The target was a GSKIP domain-containing protein from Brachycera, with this sequence: MENNVNIHPQDEEIIDWRDEAIAIINDVKPHVSEVFISEKLESNNFHIFLNLRTLENRKCCVKVSGSGFQIAGEEYDTTDALTENPEDVFETPYALLTTISEGYVQSFASKLAERMNALA

The starting binder was a nanobody, numbered sequentially along its chain: QVQLQESGGGLVQAGGSLRLSCAASGTSFSTNAVGWYRQAPGKERELVASIFGESATYYADSVKGRFTISRDNAKNTVYLQMNSLKPEDTAVYYCAVLDLSGRRIADFKDYWGQGTQVTVSS

In silico complex, binder last:
Amino acid sequence: MENNVNIHPQDEEIIDWRDEAIAIINDVKPHVSEVFISEKLESNNFHIFLNLRTLENRKCCVKVSGSGFQIAGEEYDTTDALTENPEDVFETPYALLTTISEGYVQSFASKLAERMNALA
Amino acid sequence: QVQLQESGGGLVQAGGSLRLSCAASGTSFSTNAVGWYRQAPGKERELVASIFGESATYYADSVKGRFTISRDNAKNTVYLQMNSLKPEDTAVYYCAVLDLSGRRIADFKDYWGQGTQVTVSS
């Protein structure tokens, strides 16, 4: 697999994390109660934070970076749950949401069924 | 490289059962969406069943109650249990995975097996 060989950061670009966050929000927004960029926590060239509320009405703050997606806090605009444990980092927003929200799983599964049916 | 290999097809009498298997390398079924499709001669390919997560399953109306999709994550294998088979179930059955490792839904990629023949005689 080519996960670690296909992107050369110094050749490609500085990632605009605000643009990436907006794209991620648009992909997951139908499957959560709300999701938006944290305006209280700083973003930079390396990360941005999203606030999200699951269909179960559970809130969290998610750190988004080149490493992936990690729960930063159990409330909006918080980082007090961040750890250095690599097992706490998810490669995609879908993997993170699948872990914390059964409602997300059911809602996203309907979208996947549509996509799978379109492959026919 | 992602590779899928179907097995378990064959000839069976109407009313009988078969279990299809799809083993994968280069991707994990536990984190992706997996489907079984079929294509009868002269017909378009159709989605028969799919699975995502532990219990999010879909079945085509024509197979509901007769077919069951399941997954064994330890073997990286997905199954299609086909019961009460009918001649109209005769088709080549394909396994496909929708790889969800992309960060965007638009970046999800599909991979396909080569198919296994199921023939149901009356």

Nothing was tested at the bench; every structure and every effect on binding was predicted by a model.

The first design carried Ala96Leu, and the predicted call was that binding was flat. In the binder's CDR3, Ala96 had only grazed the target's Met116, whereas the longer leucine reached Leu119 on the same helix. The binder's Ser50 also met Met116, but its Leu98 lost hold of Arg115 and Met116. One patch of packing seemed to have been traded for another, and the starting nanobody remained the running best.

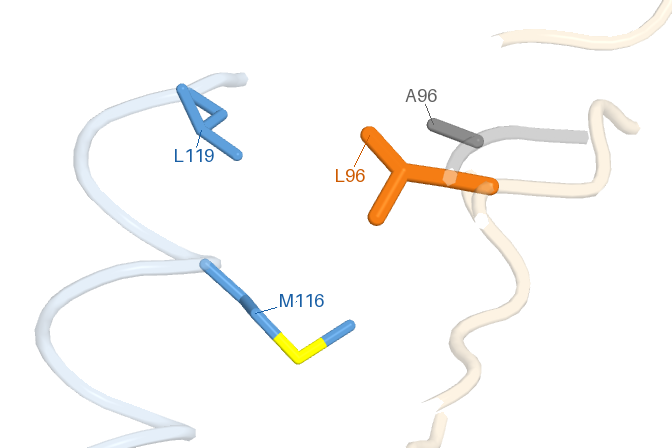
Ala96Leu is shown near the target's Met116 and Leu119, with the old side chain gray, the new one orange and target residues blue. Here and below, any dashes link polar atoms that lie close in one sampled model; the discussion ignores those that don't recur across predictions.

Consider Phe52Leu. Relative to the running best, predicted affinity was lowered. The phenylalanine, in CDR2, had rested against the target's helical residues Phe108, Ala109 and Leu112. With leucine, the model could not place the binder reliably, so there were no new contacts to examine. A smaller side chain may have given too little support in this particular background, and the edit was dropped.

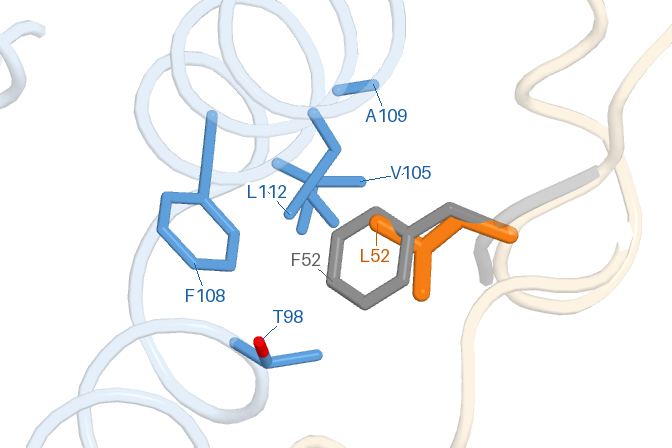
Phe52Leu is shown with the target's Phe108, Ala109 and Leu112.

Predicted binding after Ile105Val remained comparable. This CDR3 residue made backbone hydrogen bonds to the target's Asp27, Tyr94 and Arg115, and valine kept them all. It still packed on Asp27 and Tyr94 but, one carbon shorter, no longer reached the target's Phe108. The backbone probably did much of the work here. Isoleucine stayed.

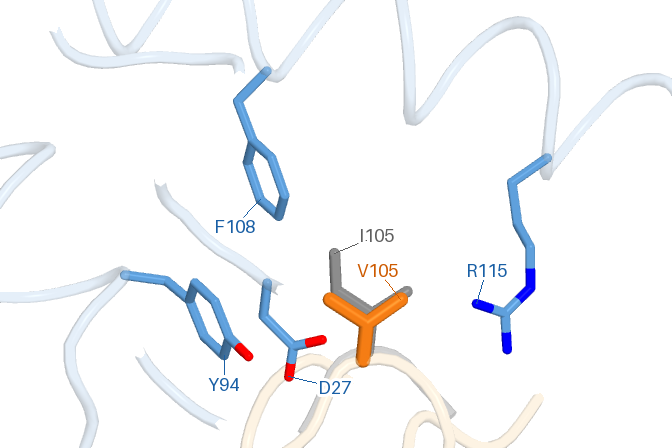
Ile105Val is shown among the target's Asp27, Tyr94, Phe108 and Arg115.

For Arg104Met, the modelled call was that binding was down. The CDR3 arginine had lain against the target's Ala23 and formed a salt bridge with Asp27. Methionine preserved the packing but had no charge to offer the aspartate. The binder's Arg103 also came away from the target's Phe69, and the two chains' Phe108 residues parted. The salt bridge may therefore have steadied the surrounding loop, and arginine was retained.

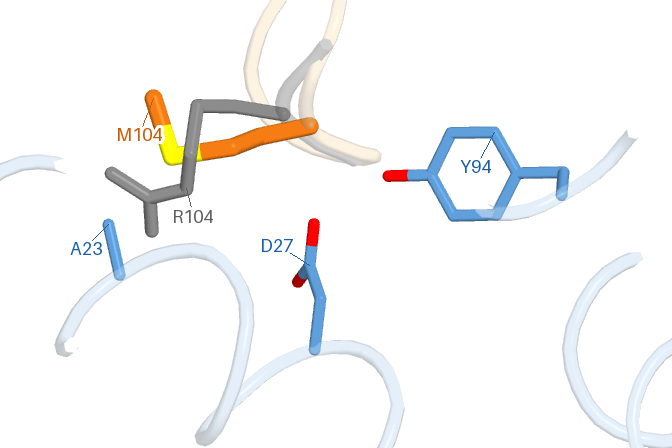
Arg104Met is shown beside the target's Ala23, Asp27 and Tyr94.

Take Leu98Ile, which neither raised nor lowered the computed affinity. Both isomers packed from CDR3 onto the target's Arg115 and Met116, suggesting that either medium-sized aliphatic shape suited this surface. The binder's Ala33 picked up the target's Leu112, and its Asp110 formed a salt bridge with Arg115, yet these additions brought no advantage. The running best was unchanged.

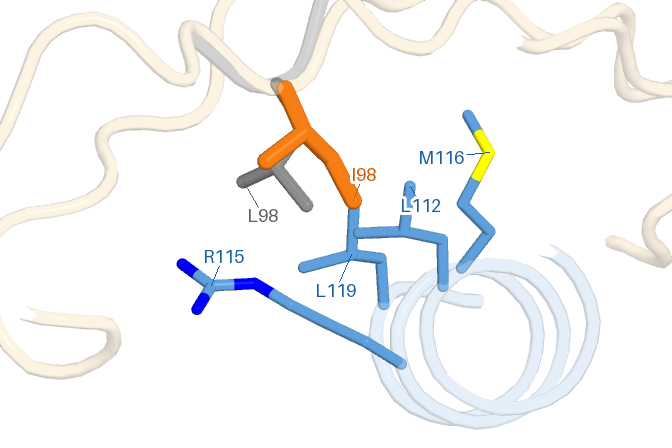
Leu98Ile is shown against the target's Leu112, Arg115, Met116 and Leu119.

After Leu100Val, predicted binding deteriorated sharply. Leu100, in CDR3, had packed on the target's Leu112, and the valine design had no trustworthy bound arrangement. Valine is shorter and branches nearer the backbone, so it may have fallen short of the helix or disturbed the loop. The edit was discarded.

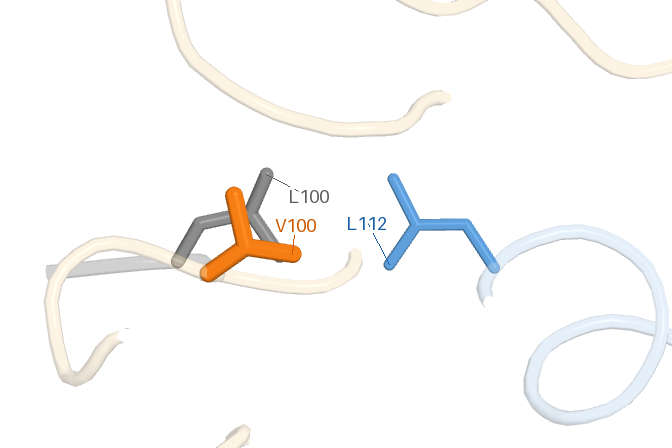
Leu100Val, laid onto the earlier design's pose, is shown with the target's Leu112.

The call on Ala33Phe/Tyr58Phe/Lys109Glu was that predicted binding went down. Ala33, in CDR1, had brushed the target's Leu112 and Met116, Tyr58 in CDR2 had packed on Ala113, and Lys109 in CDR3 had no lasting partner. How the variant would sit was uncertain. A ring at position 33 could have crowded the helix, but the lost hydroxyl and the reversed charge came with it, so no single edit could be blamed. None was kept.

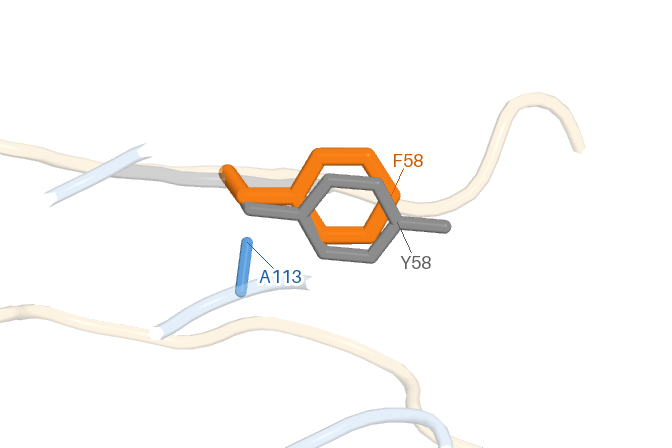
Tyr58Phe, laid onto the earlier design's pose, is shown with the target's Ala113.

Now consider Leu98Trp, where the expected affinity fell below that of the running best. Tryptophan held on to the target's Met116 and exchanged Arg115 for Leu112, but the whole binder shifted. In the framework, Tyr37 lost its hydrogen bond to the Met116 backbone and its packing on Ala120, while Leu47 left Met116. New contacts, from the binder's Arg45 to Asn117 and from its Trp112 to Met116, apparently did not compensate. The indole seemed too bulky for a spot that accepted leucine or isoleucine, and Leu98 stayed.

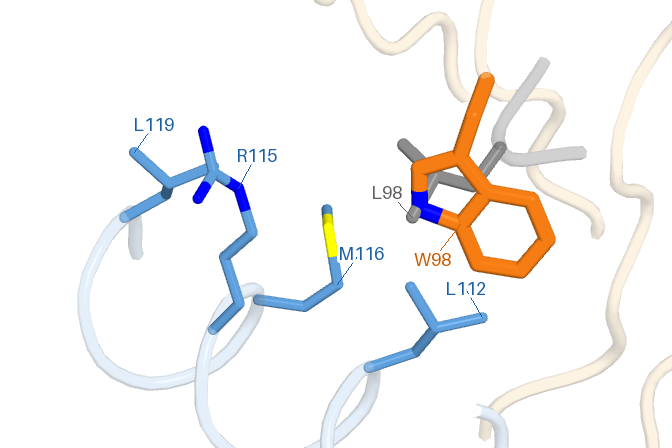
Leu98Trp is shown against the target's Leu112, Arg115, Met116 and Leu119.

Modelled binding after Leu100Gln/Ser101Pro/Gly102Arg deteriorated greatly. Along this stretch of CDR3, Leu100 had packed on the target's Leu112, Ser101 had skimmed Thr92, and Gly102 had skimmed Thr92 and Tyr94. No dependable complex emerged for the variant. A polar amide facing a leucine, a rigid proline and a large charged residue replacing glycine were all plausible causes. They could not be separated, and all were set aside.

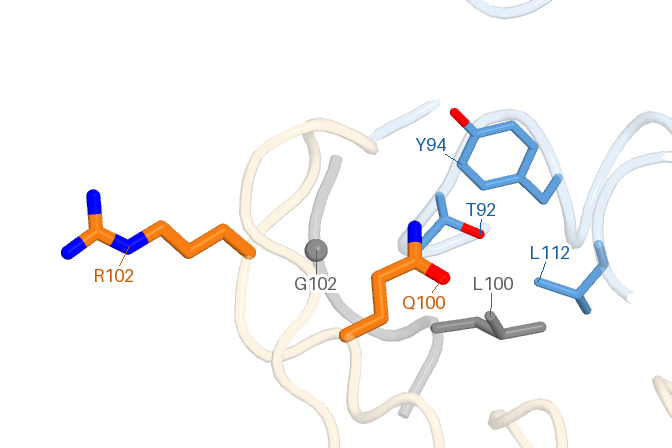
Leu100Gln and Gly102Arg are shown near the target's Thr92, Tyr94 and Leu112.

With Phe52Arg, the prediction was that binding was down. Arginine still lay against the target's Phe108 and Leu112 but lost Ala109. Although the binder's Ala33 gained Leu112, its Leu100 lost that residue, and its Arg104 lost the salt bridge to Asp27. A charge on this nonpolar helix face probably unsettled the fit more widely, so phenylalanine remained.

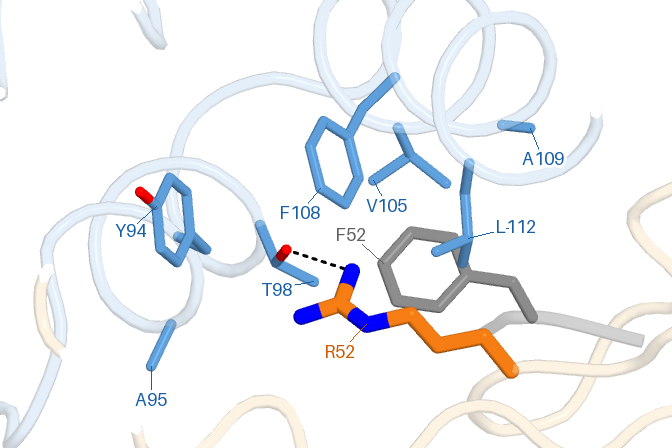
Phe52Arg is shown with the target's Tyr94, Phe108, Ala109 and Leu112.

Consider Glu54Leu/Gly102Ala/Arg103Trp. Against the running best, predicted affinity was greatly raised. Arg103, in CDR3, had hydrogen-bonded to the backbone of the target's Ser65 and Gly66 and packed on Phe69. Tryptophan gave up those two bonds but packed on Trp17 and Ile24 in a helix, Val64 and Phe69 in strands, and Thr92 in a loop. It also bonded to the Glu91 backbone and kept the main-chain bond to Tyr94.

That largely hydrophobic pocket looked well suited to an indole, which offers a broad ring and a hydrogen-bond donor. Position 54 in CDR2 had no stable contact before or after, and Ala102, like glycine, only grazed the target's Thr92 and Tyr94. Even so, the credit belonged to the group, which was carried forward as the new running best.

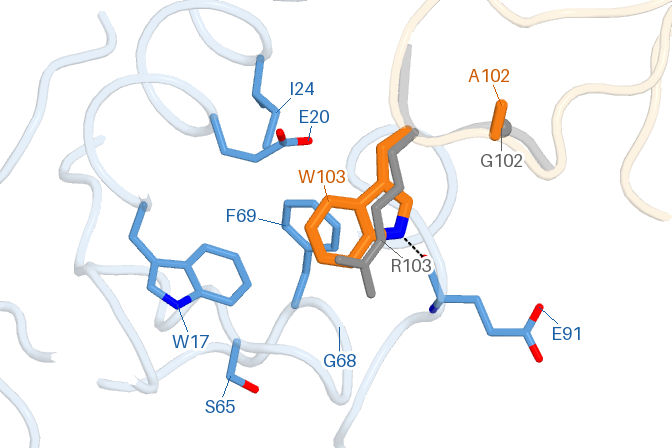
Arg103Trp and Gly102Ala are shown with the target's Trp17, Ile24, Phe69 and Glu91.

Computed binding after Phe52Leu/Tyr58Ile/Trp103Arg remained comparable. Arg103 left most of the pocket and resumed its bonds to the target's Ser65 and Gly66. Leu52 packed on Leu112 and Ala113, and Ile58 took over the tyrosine's contact with Ala113. The binder's Ala33 gained Met116, while its Phe108 lost a backbone bond to Arg115. The contacts did not explain why giving up tryptophan cost so little, which warned against crediting it alone for the earlier gain. The running best stood.

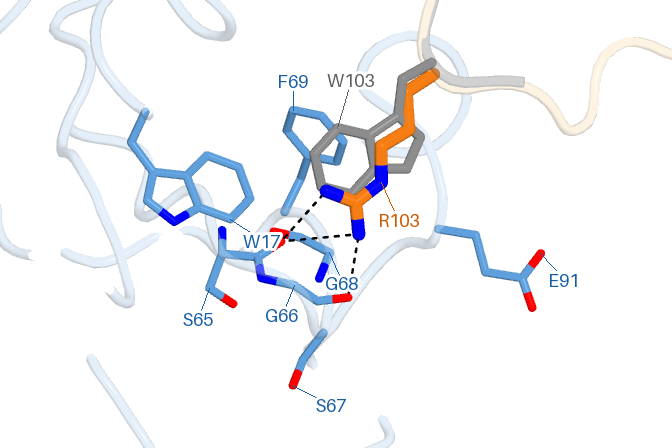
Trp103Arg is shown with the target's Trp17, Ser65, Gly66, Phe69 and Glu91.

For Phe52Leu alone on this running best, the predicted call was flat. Leucine released the target's Phe108 and Ala109, kept Leu112 and added Ala113. The binder's Ala33 reached Met116, and its Ile105 reached Lys111. An edit that had hurt the starting design was now tolerated, perhaps because the altered loops supported the complex better. It was not adopted here.

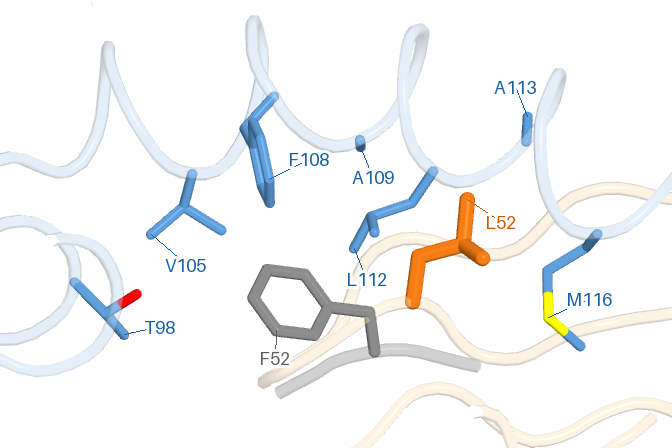
Phe52Leu is shown with the target's Phe108, Ala109, Leu112 and Ala113.

Take Ala56Ile, which left the expected affinity neither higher nor lower. The CDR2 alanine had hardly met the target's Val105 and Ala109, while isoleucine packed on both, and the binder's Ala33 again touched Met116. The nonpolar match was reasonable, but extra packing here seemed to add little, and alanine was kept.

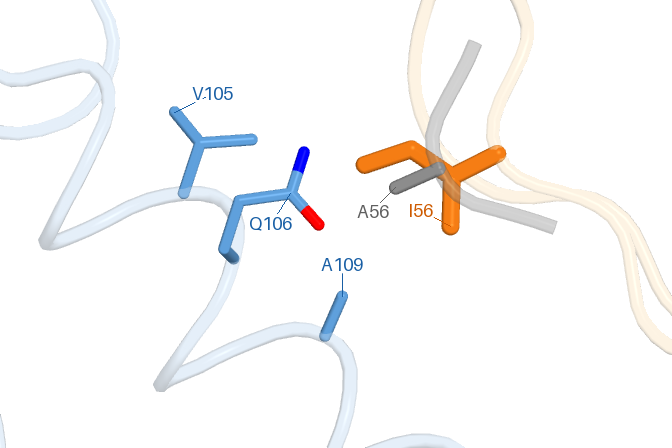
Ala56Ile is shown beside the target's Val105, Gln106 and Ala109.

Predicted binding after Phe108Tyr improved. The binder's Phe108, in CDR3, had packed on the target's Tyr94, Phe108 and Leu112. Tyrosine kept only the packing on Phe108, along with the backbone bond to Arg115. Elsewhere, the binder's Ala33 gained Met116 and its Trp103 gained Pro93, but Trp103 lost its backbone bond to Tyr94, Phe52 left the target's Phe108, and Tyr58 left Ala113. The new hydroxyl had no evident partner, and the contacts did not account for the gain. This design became the running best.

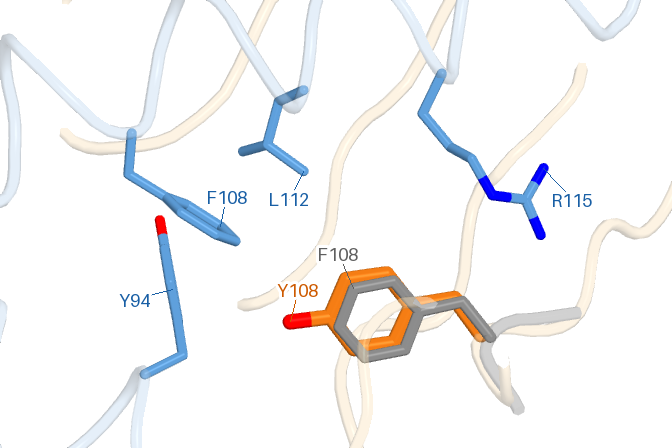
Phe108Tyr is shown among the target's Tyr94, Phe108, Leu112 and Arg115.

On that background, the modelled call for Phe52Leu was that binding was up. Phe52 had been touching just the target's Ala109 and Leu112. Leucine packed on Leu112 and Ala113, and the binder's Leu54 now settled against Thr98. With the ring's contact to the target's Phe108 already gone, there was perhaps less to lose, and the smaller residue may have let CDR2 sit closer. The edit was carried forward into a new running best.

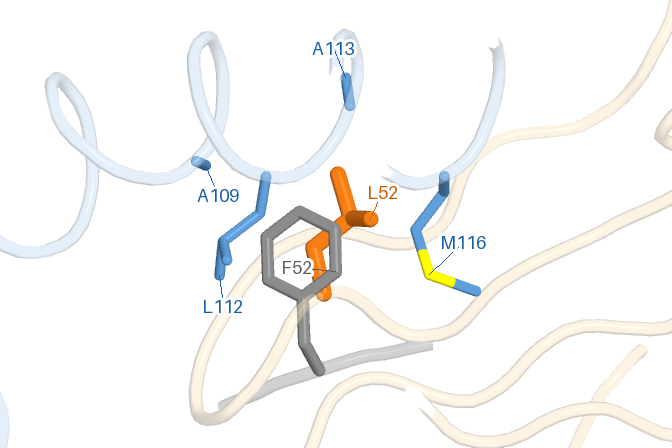
Phe52Leu is shown with the target's Ala109, Leu112, Ala113 and Met116.

Consider Leu100Phe/Trp103Lys/Arg104Ala. Predicted affinity dropped far below that of the running best. Leu100 had packed on the target's Tyr94 and Leu112, Trp103 had occupied the pocket by Trp17 and Phe69, and Arg104 had held the Ala23 backbone and the Asp27 carboxylate. The model found no convincing way to seat the variant. Alanine could not make the salt bridge, lysine lacked a ring, and phenylalanine changed the shape at position 100, but their separate costs were unknown. The edits were dropped.

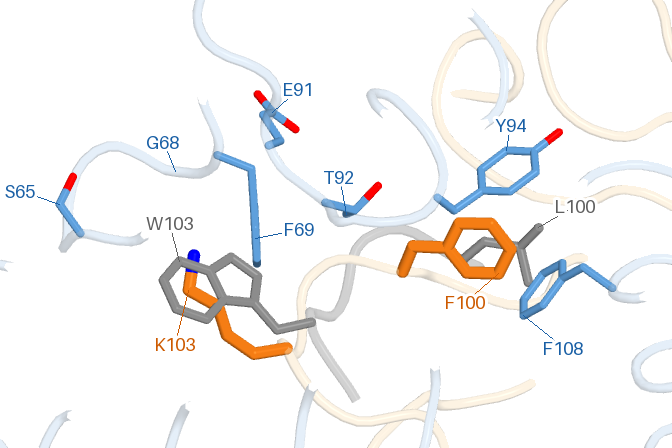
Trp103Lys and Leu100Phe are shown with the target's Phe69, Glu91, Thr92, Tyr94 and Phe108.

The best design overall carried Phe52Leu/Glu54Leu/Gly102Ala/Arg103Trp/Phe108Tyr. It had a confidently modelled interface and was predicted to bind far better than the starting nanobody.

Its sequence was: QVQLQESGGGLVQAGGSLRLSCAASGTSFSTNAVGWYRQAPGKERELVASILGLSATYYADSVKGRFTISRDNAKNTVYLQMNSLKPEDTAVYYCAVLDLSAWRIADYKDYWGQGTQVTVSS

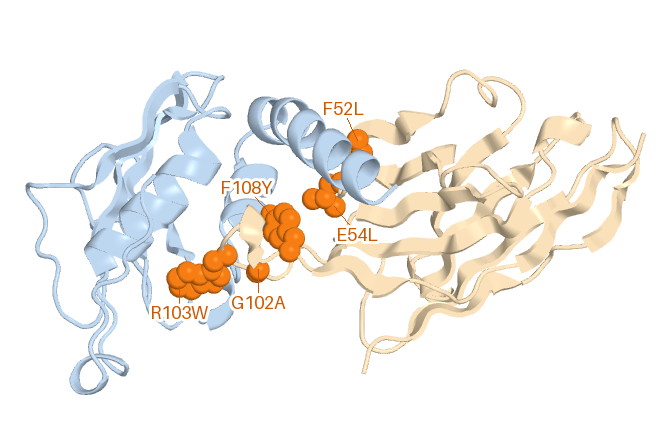
The whole final complex is shown with the target pale blue, the binder pale orange and the side chains that differ from the start as orange spheres.

Taken together, the predictions favored a binder that covered the target's helix from Phe108 to Leu119 with mostly nonpolar side chains. That meant leucine or isoleucine at binder position 98, leucine at 100, and tyrosine at 108, with framework Tyr37, Leu47 and Trp112 holding the helix's end. Leucine at 52 was favored only once Tyr108 was present.

Across the rest of the site, they favored Arg104 paired with the target's Asp27, and isoleucine or valine at 105 with its backbone bonds intact. Trp103 in the pocket by the target's Trp17 and Phe69 was favored together with Leu54 and Ala102, although arginine remained workable in one combination.

They argued against a bulky ring at binder position 98, a positive charge at 52 and loss of the charge at 104, and every design that replaced Leu100 fared far worse. Larger side chains at 56 and 96 added contacts without any predicted benefit.